Single edits to a helical minibinder against a DUF4325 domain

The binder covers a largely acidic surface of a DUF4325 domain-containing protein from Pseudomonadota, where loops and short stretches of helix place carboxylates among glycines and a few nonpolar side chains. The 75-residue binder meets this surface with its second and third helices. All structures and binding outcomes here are computed predictions, and none comes from an experiment.

Target sequence: MKSLIEINISKQFSREPAGRFPTDGPFCGEIFRKEFLIPALAQGERVVVILDGTEGYGSSFLDESFGGLVRNEGFNSEELHRRITIVSQEDESLSEEVWDYVDTAKPRAK

Starting binder sequence: QSFADRLDELVADELLEIPYLPEKVFRYVRKVKAAMEAQREAGKPFSQELRMEAEILRGLLERAKRRHERAVAAQ

Here is the predicted structure of the unmutated complex.
Amino acid sequence: MKSLIEINISKQFSREPAGRFPTDGPFCGEIFRKEFLIPALAQGERVVVILDGTEGYGSSFLDESFGGLVRNEGFNSEELHRRITIVSQEDESLSEEVWDYVDTAKPRAK
Amino acid sequence: QSFADRLDELVADELLEIPYLPEKVFRYVRKVKAAMEAQREAGKPFSQELRMEAEILRGLLERAKRRHERAVAAQ
Repeated sequence: MKSLIEINISKQFSREPAGRFPTDGPFCGEIFRKEFLIPALAQGERVVVILDGTEGYGSSFLDESFGGLVRNEGFNSEELHRRITIVSQEDESLSEEVWDYVDTAKPRAK
Repeated sequence: QSFADRLDELVADELLEIPYLPEKVFRYVRKVKAAMEAQREAGKPFSQELRMEAEILRGLLERAKRRHERAVAAQ
């Protein structure tokens, strides 16, 4: 297990991440969560997610990507605060928004 | 009231309340508005891509408005 894994959304995923589910498009939050966040959290003790470099972010993308970790994947917000670092120098409010989605999400019954 | 009409109203309000948008954001506003106008002229429903770009634009404007409001409150 690595101590740190870095994900750069604009370089590795999309410059226009938006939408919640694949039916919204290929660069949606569900795909980012399942294909980038989950593998990174499984392989690294800490995960750095770089948000800089995109055109911007759809709010449903952020909510499904990060809030979905709590709702669908069994993480709790305390663990995610400890293990995930958000880098958003272009717009610091994005980090605040991400953590709001994480902190207010509730586990979904399966 | 169509989604495009509401977006045009939102854009106008944000420009009035935020003296300057970053050039990157302003350029994206023009891109999305032009695409919306073109698809409206064609009589087509907005494409999936355009709707996702509109979501990004809405986020940019809402976050720019929030930053502006914080800056004003700090004065």

Each step applies one edit to the baseline, the best design up to that point.

Step 1. Q48P is strongly disfavored by the calculation. The binder's Gln48, in helix 3, hydrogen-bonds to the backbone of target Thr23 and Asp24 and rests against Asp24. Proline has no donor to offer and keeps no stable contact, which suggests that this edge of the site needs a polar side chain with some reach.

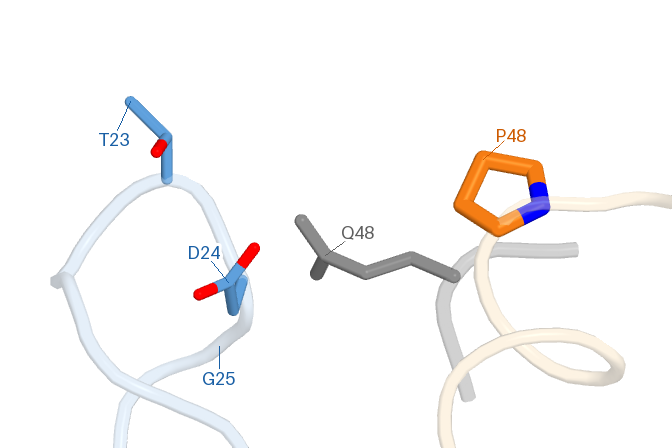
Q48P beside target Thr23, Asp24 and Gly25, with the old side chain in gray, the new one in orange and target residues in blue. Each close-up shows one of several predicted models, with close polar atoms joined by dashes; the discussion ignores those that don't recur across predictions.

Step 2. Q39R is predicted to impair binding severely. The binder's Gln39, in helix 2, has no persistent contact with the target, yet the arginine variant cannot be placed reliably. The contacts do not explain this result.

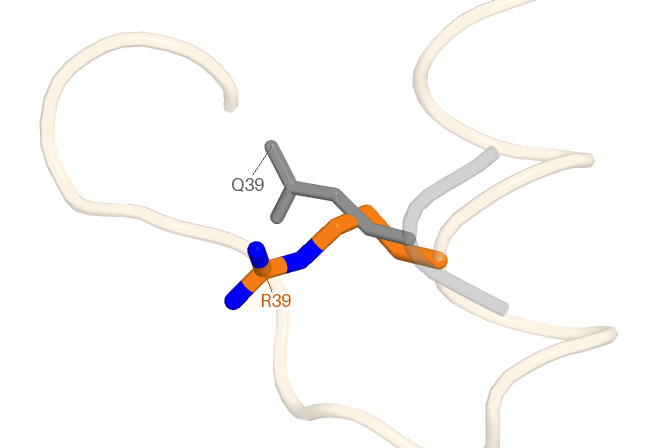
Q39R overlaid on the baseline pose, with no target residue close enough to draw.

Step 3. The calculation strongly disfavors Y28W. The binder's Tyr28, in helix 2, hydrogen-bonds to target Glu16 and lies against target Glu16 and Glu55. With tryptophan, no dependable binding mode emerges. The larger ring lacks the hydroxyl and probably fits poorly between these residues.

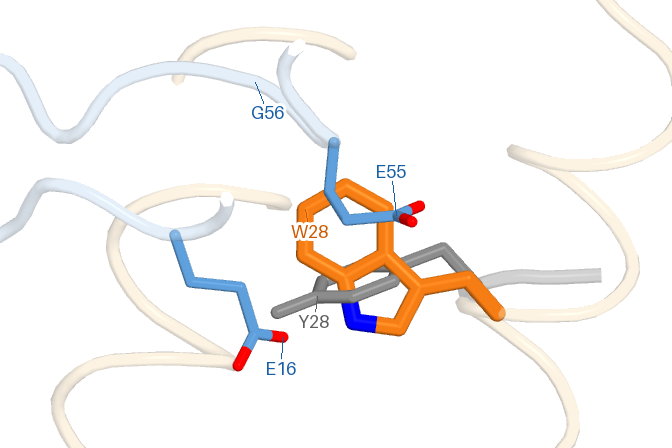
Y28W overlaid on the baseline pose, with target Glu16, Glu55 and Gly56.

Step 4. For E55I, the prediction is a large impairment of binding. The binder's Glu55, in helix 3, hydrogen-bonds to target Ser60. Isoleucine cannot accept that bond, a plausible reason why the position of the whole binder becomes uncertain.

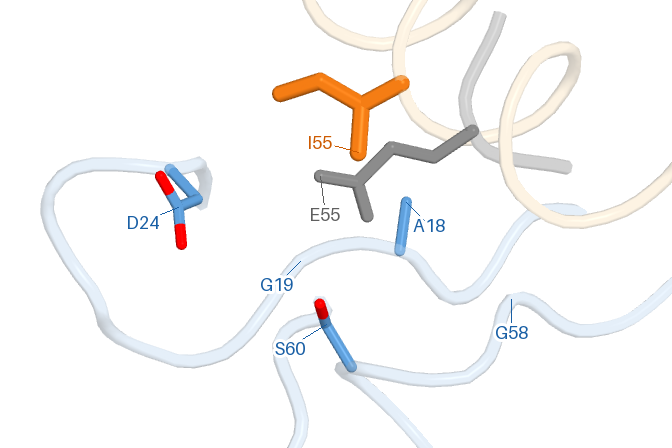
E55I near target Ala18, Gly19, Asp24, Gly58 and Ser60.

Step 5. K24A is heavily disfavored by the calculation. From helix 2, the binder's Lys24 forms a salt bridge with target Glu90, hydrogen-bonds to the backbone of target Thr54 and touches target Glu55. The alanine variant has no reliable placement, presumably because a methyl group supplies neither the charge nor the length for these contacts.

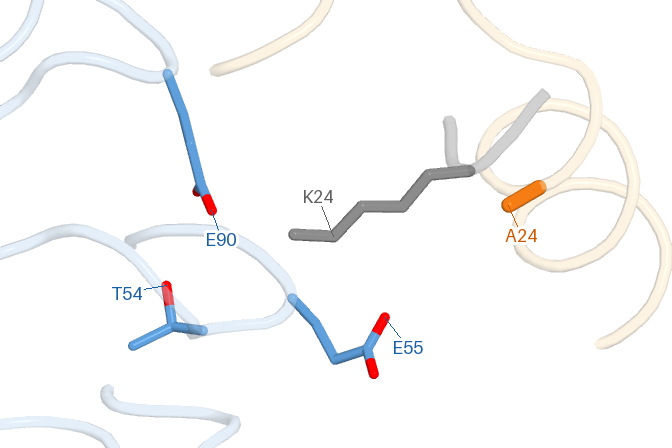
K24A overlaid on the baseline pose, with target Thr54, Glu55 and Glu90.

Step 6. E55Q is predicted to impair binding sharply. Glutamine keeps the size of the binder's Glu55 and could in principle still hydrogen-bond to target Ser60, but the modelled complex is again uncertain. Taken with isoleucine, this points to a need for the carboxylate itself, whose charged oxygens are stronger acceptors than an amide's.

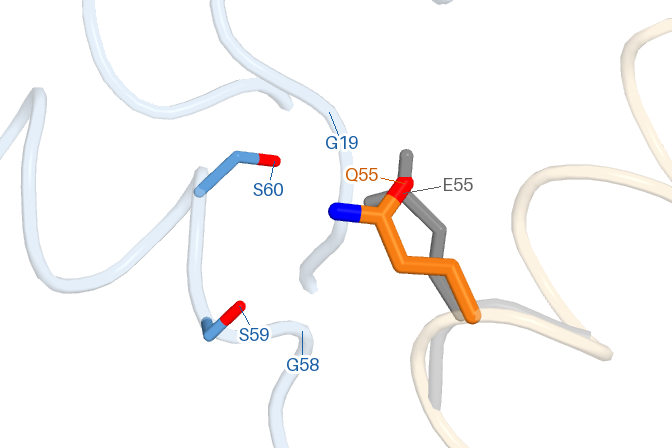
E55Q overlaid on the baseline pose, with target Gly19, Gly58, Ser59 and Ser60.

Step 7. R63W is disfavored by a wide margin in the calculation. The binder's Arg63, in helix 3, hydrogen-bonds to the backbone of target Tyr57, lies along target Leu94 and pairs with target Glu97. Tryptophan yields no trustworthy arrangement. Its rigid, neutral ring probably cannot replace a flexible chain that offers both nonpolar surface and a positive tip.

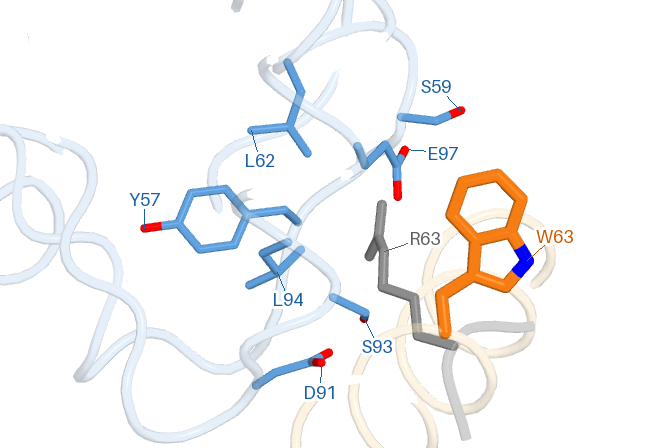
R63W overlaid on the baseline pose, with target Tyr57, Ser59, Leu62, Asp91, Ser93, Leu94 and Glu97.

Step 8. E53R is predicted to improve binding. The binder's Glu53, in helix 3, sits close to the like charge of target Glu16, whereas arginine rests against Glu16 and forms a salt bridge with it. The binder's Glu49 also ceases to crowd that carboxylate, although its Gln48 loses the bond to target Thr23. Turning repulsion into attraction is the likely source of the gain, and E53R enters the baseline.

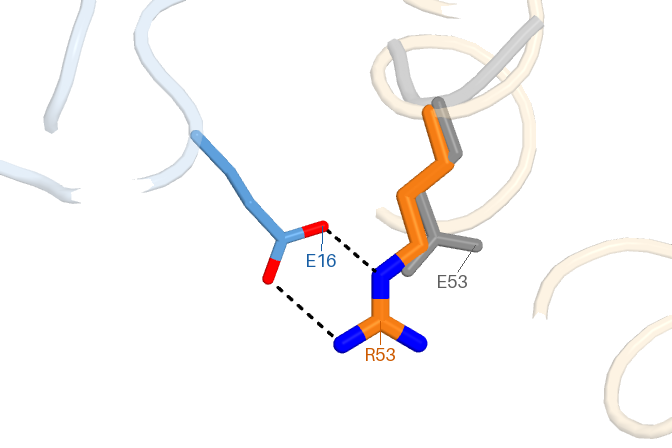
E53R beside target Glu16.

Step 9. The calculation disfavors L60N. The binder's Leu60, in helix 3, covers target Gly56, while asparagine instead hydrogen-bonds to the backbone of target Glu55 and Tyr57. Elsewhere, binder Ile56 gains contact with target Pro17, and binder Lys31 loses its salt bridge to target Glu16. The new bonds apparently do not repay the lost nonpolar cover, perhaps because the amide must shed water to make them.

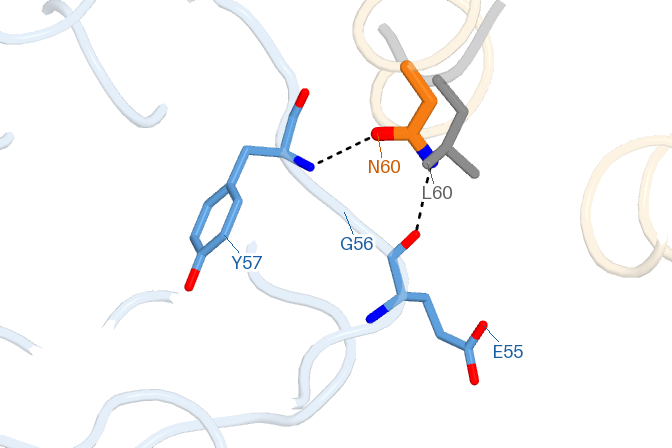
L60N beside target Glu55, Gly56 and Tyr57.

Step 10. D8N is predicted to impair binding. Neither residue at this helix 1 position holds a contact with the target. The binder's Gln48 regains its bond to target Thr23 and its Lys31 loses the salt bridge to target Glu16, but these distant shifts give no clear cause.

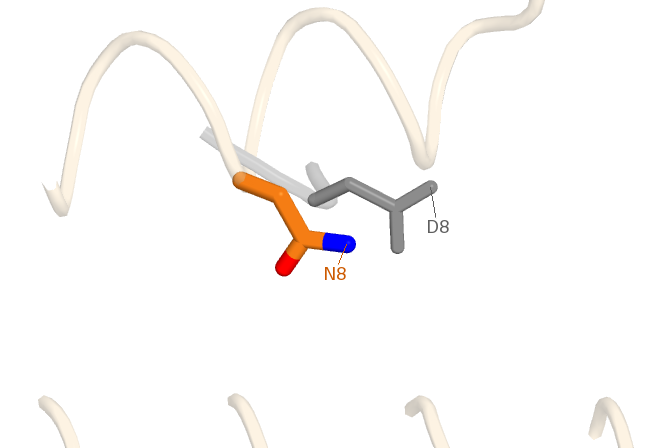
D8N, with no target residue close enough to draw.

Step 11. With R53V, binding is predicted to be greatly impaired. The binder's Arg53 gives up its salt bridge and close contact with target Glu16, and the complex no longer takes a well-defined form. Since the original glutamate supported a defined complex without that bridge, valine's short, branched shape and low helix propensity may also contribute.

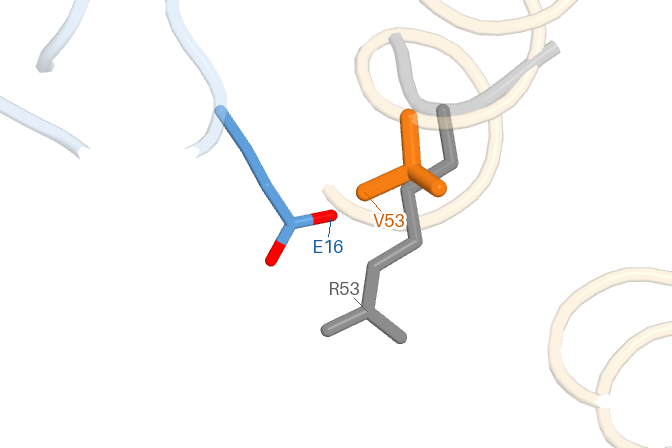
R53V overlaid on the baseline pose, with target Glu16.

Step 12. M52N leaves predicted binding about the same. The binder's Met52, in helix 3, touches target Ala18 and Asp24. Asparagine retains the Ala18 contact and hydrogen-bonds to the Asp24 backbone, while binder Gln48 loses its own bond there. The exchange appears even, and the baseline keeps methionine.

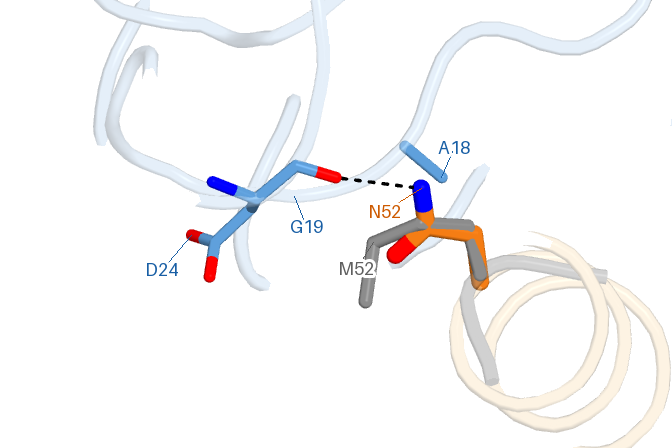
M52N near target Ala18, Gly19 and Asp24.

Step 13. R67A is neither favored nor disfavored to any real extent by the calculation. The binder's Arg67, in helix 3, leans on target Asp91 and forms a salt bridge with it, while alanine makes no lasting contact. This ion pair seems to add little, possibly because water competes for it. Arginine stays in the baseline.

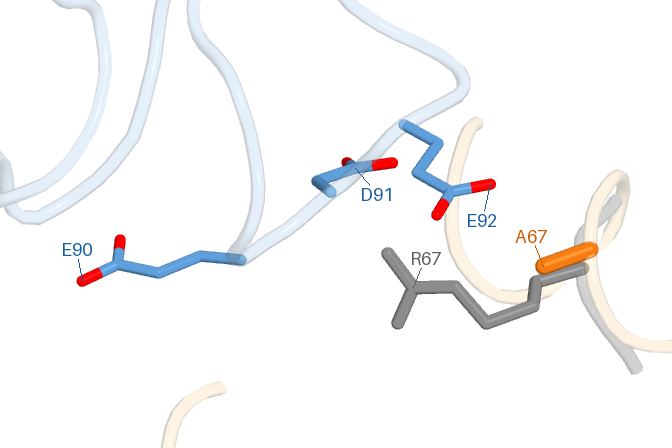
R67A near target Glu90, Asp91 and Glu92.

Step 14. L10E is favored by the calculation. Neither leucine nor glutamate at this helix 1 position engages the target. The binder's Gln48 recovers its bond to target Thr23, while binder Lys24 loses contact with target Glu55 and binder Lys31 loses its bridge to target Glu16. The same Gln48 and Lys31 shifts accompany the opposite outcome in step 10, so they do not account for the gain. L10E joins E53R in the baseline.

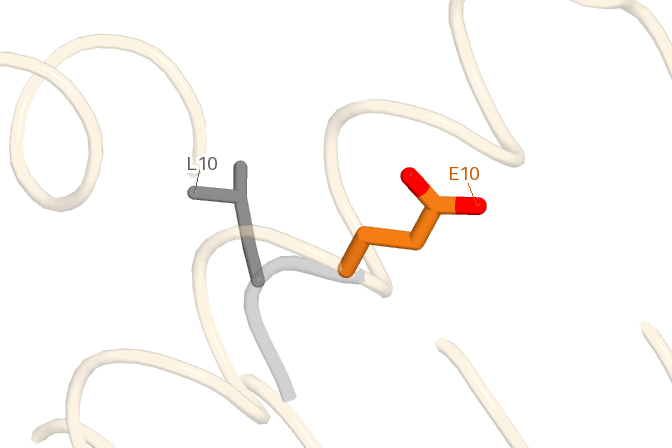
L10E, with no target residue close enough to draw.

Step 15. F46K makes essentially no difference to predicted binding. The binder's Phe46 lies in the loop before helix 3, and neither it nor lysine is in steady reach of the target, consistent with the neutral result. The edit is not kept.

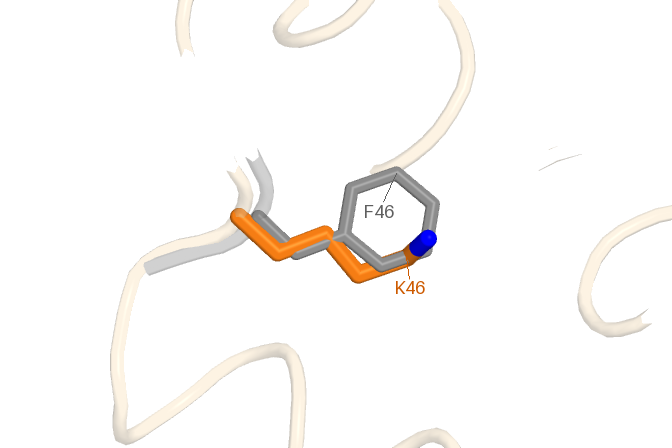
F46K, with no target residue close enough to draw.

Step 16. V29I is predicted to impair binding. Neither side chain at this helix 2 position contacts the target consistently, so the interface offers no explanation. The extra carbon may disturb the binder's own packing next to its Tyr28.

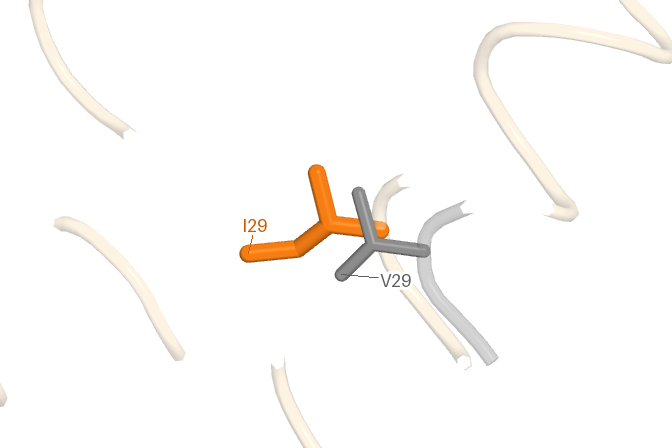
V29I, with no target residue close enough to draw.

The best design is that of step 14, L10E+E53R. Its interface is modelled with confidence, and it is strongly favored over the starting binder by the calculation.

Final binder sequence: QSFADRLDEEVADELLEIPYLPEKVFRYVRKVKAAMEAQREAGKPFSQELRMRAEILRGLLERAKRRHERAVAAQ

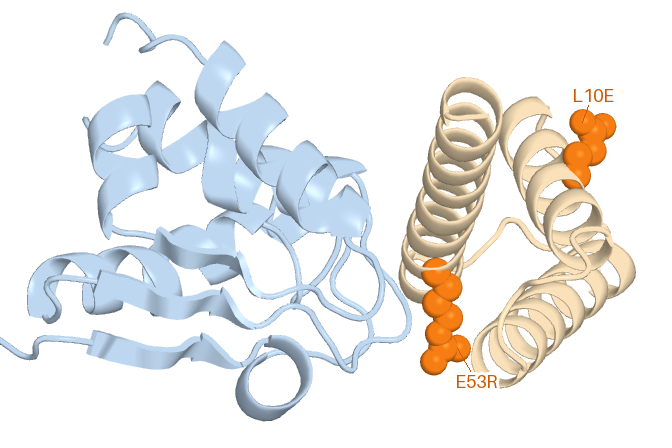
The final complex, with the target in pale blue, the binder in pale orange and the side chains of L10E+E53R as orange spheres.

On this target, the predictions favor long, positive binder side chains facing particular carboxylates: Lys24 at target Glu90, Arg53 at target Glu16 and Arg63 at target Glu97. The binder's Arg66 and Arg70 also pair with target Glu97 and Glu96 but are untested, and the neutral loss of Arg67 suggests that not every salt bridge matters. One binder acid is favored as well: Glu55, which in the final model hydrogen-bonds to target Ser60 and the backbone of target Gly19.

The predictions also favor binder Tyr28 against target Glu16, Gln48 at the target backbone around Thr23, and nonpolar Leu60 over target Gly56, which binder Ile56 also covers. Binder position 52 accepts methionine or asparagine. The calculation argues against an acid or valine at binder position 53, tryptophan at 28 or 63, a neutral residue at 55, proline at 48, alanine at 24 and asparagine at 60. Positions away from the interface can shift predicted binding either way, with Glu10 favored and Asn8, Ile29 and Arg39 disfavored, so they cannot be assumed free to change.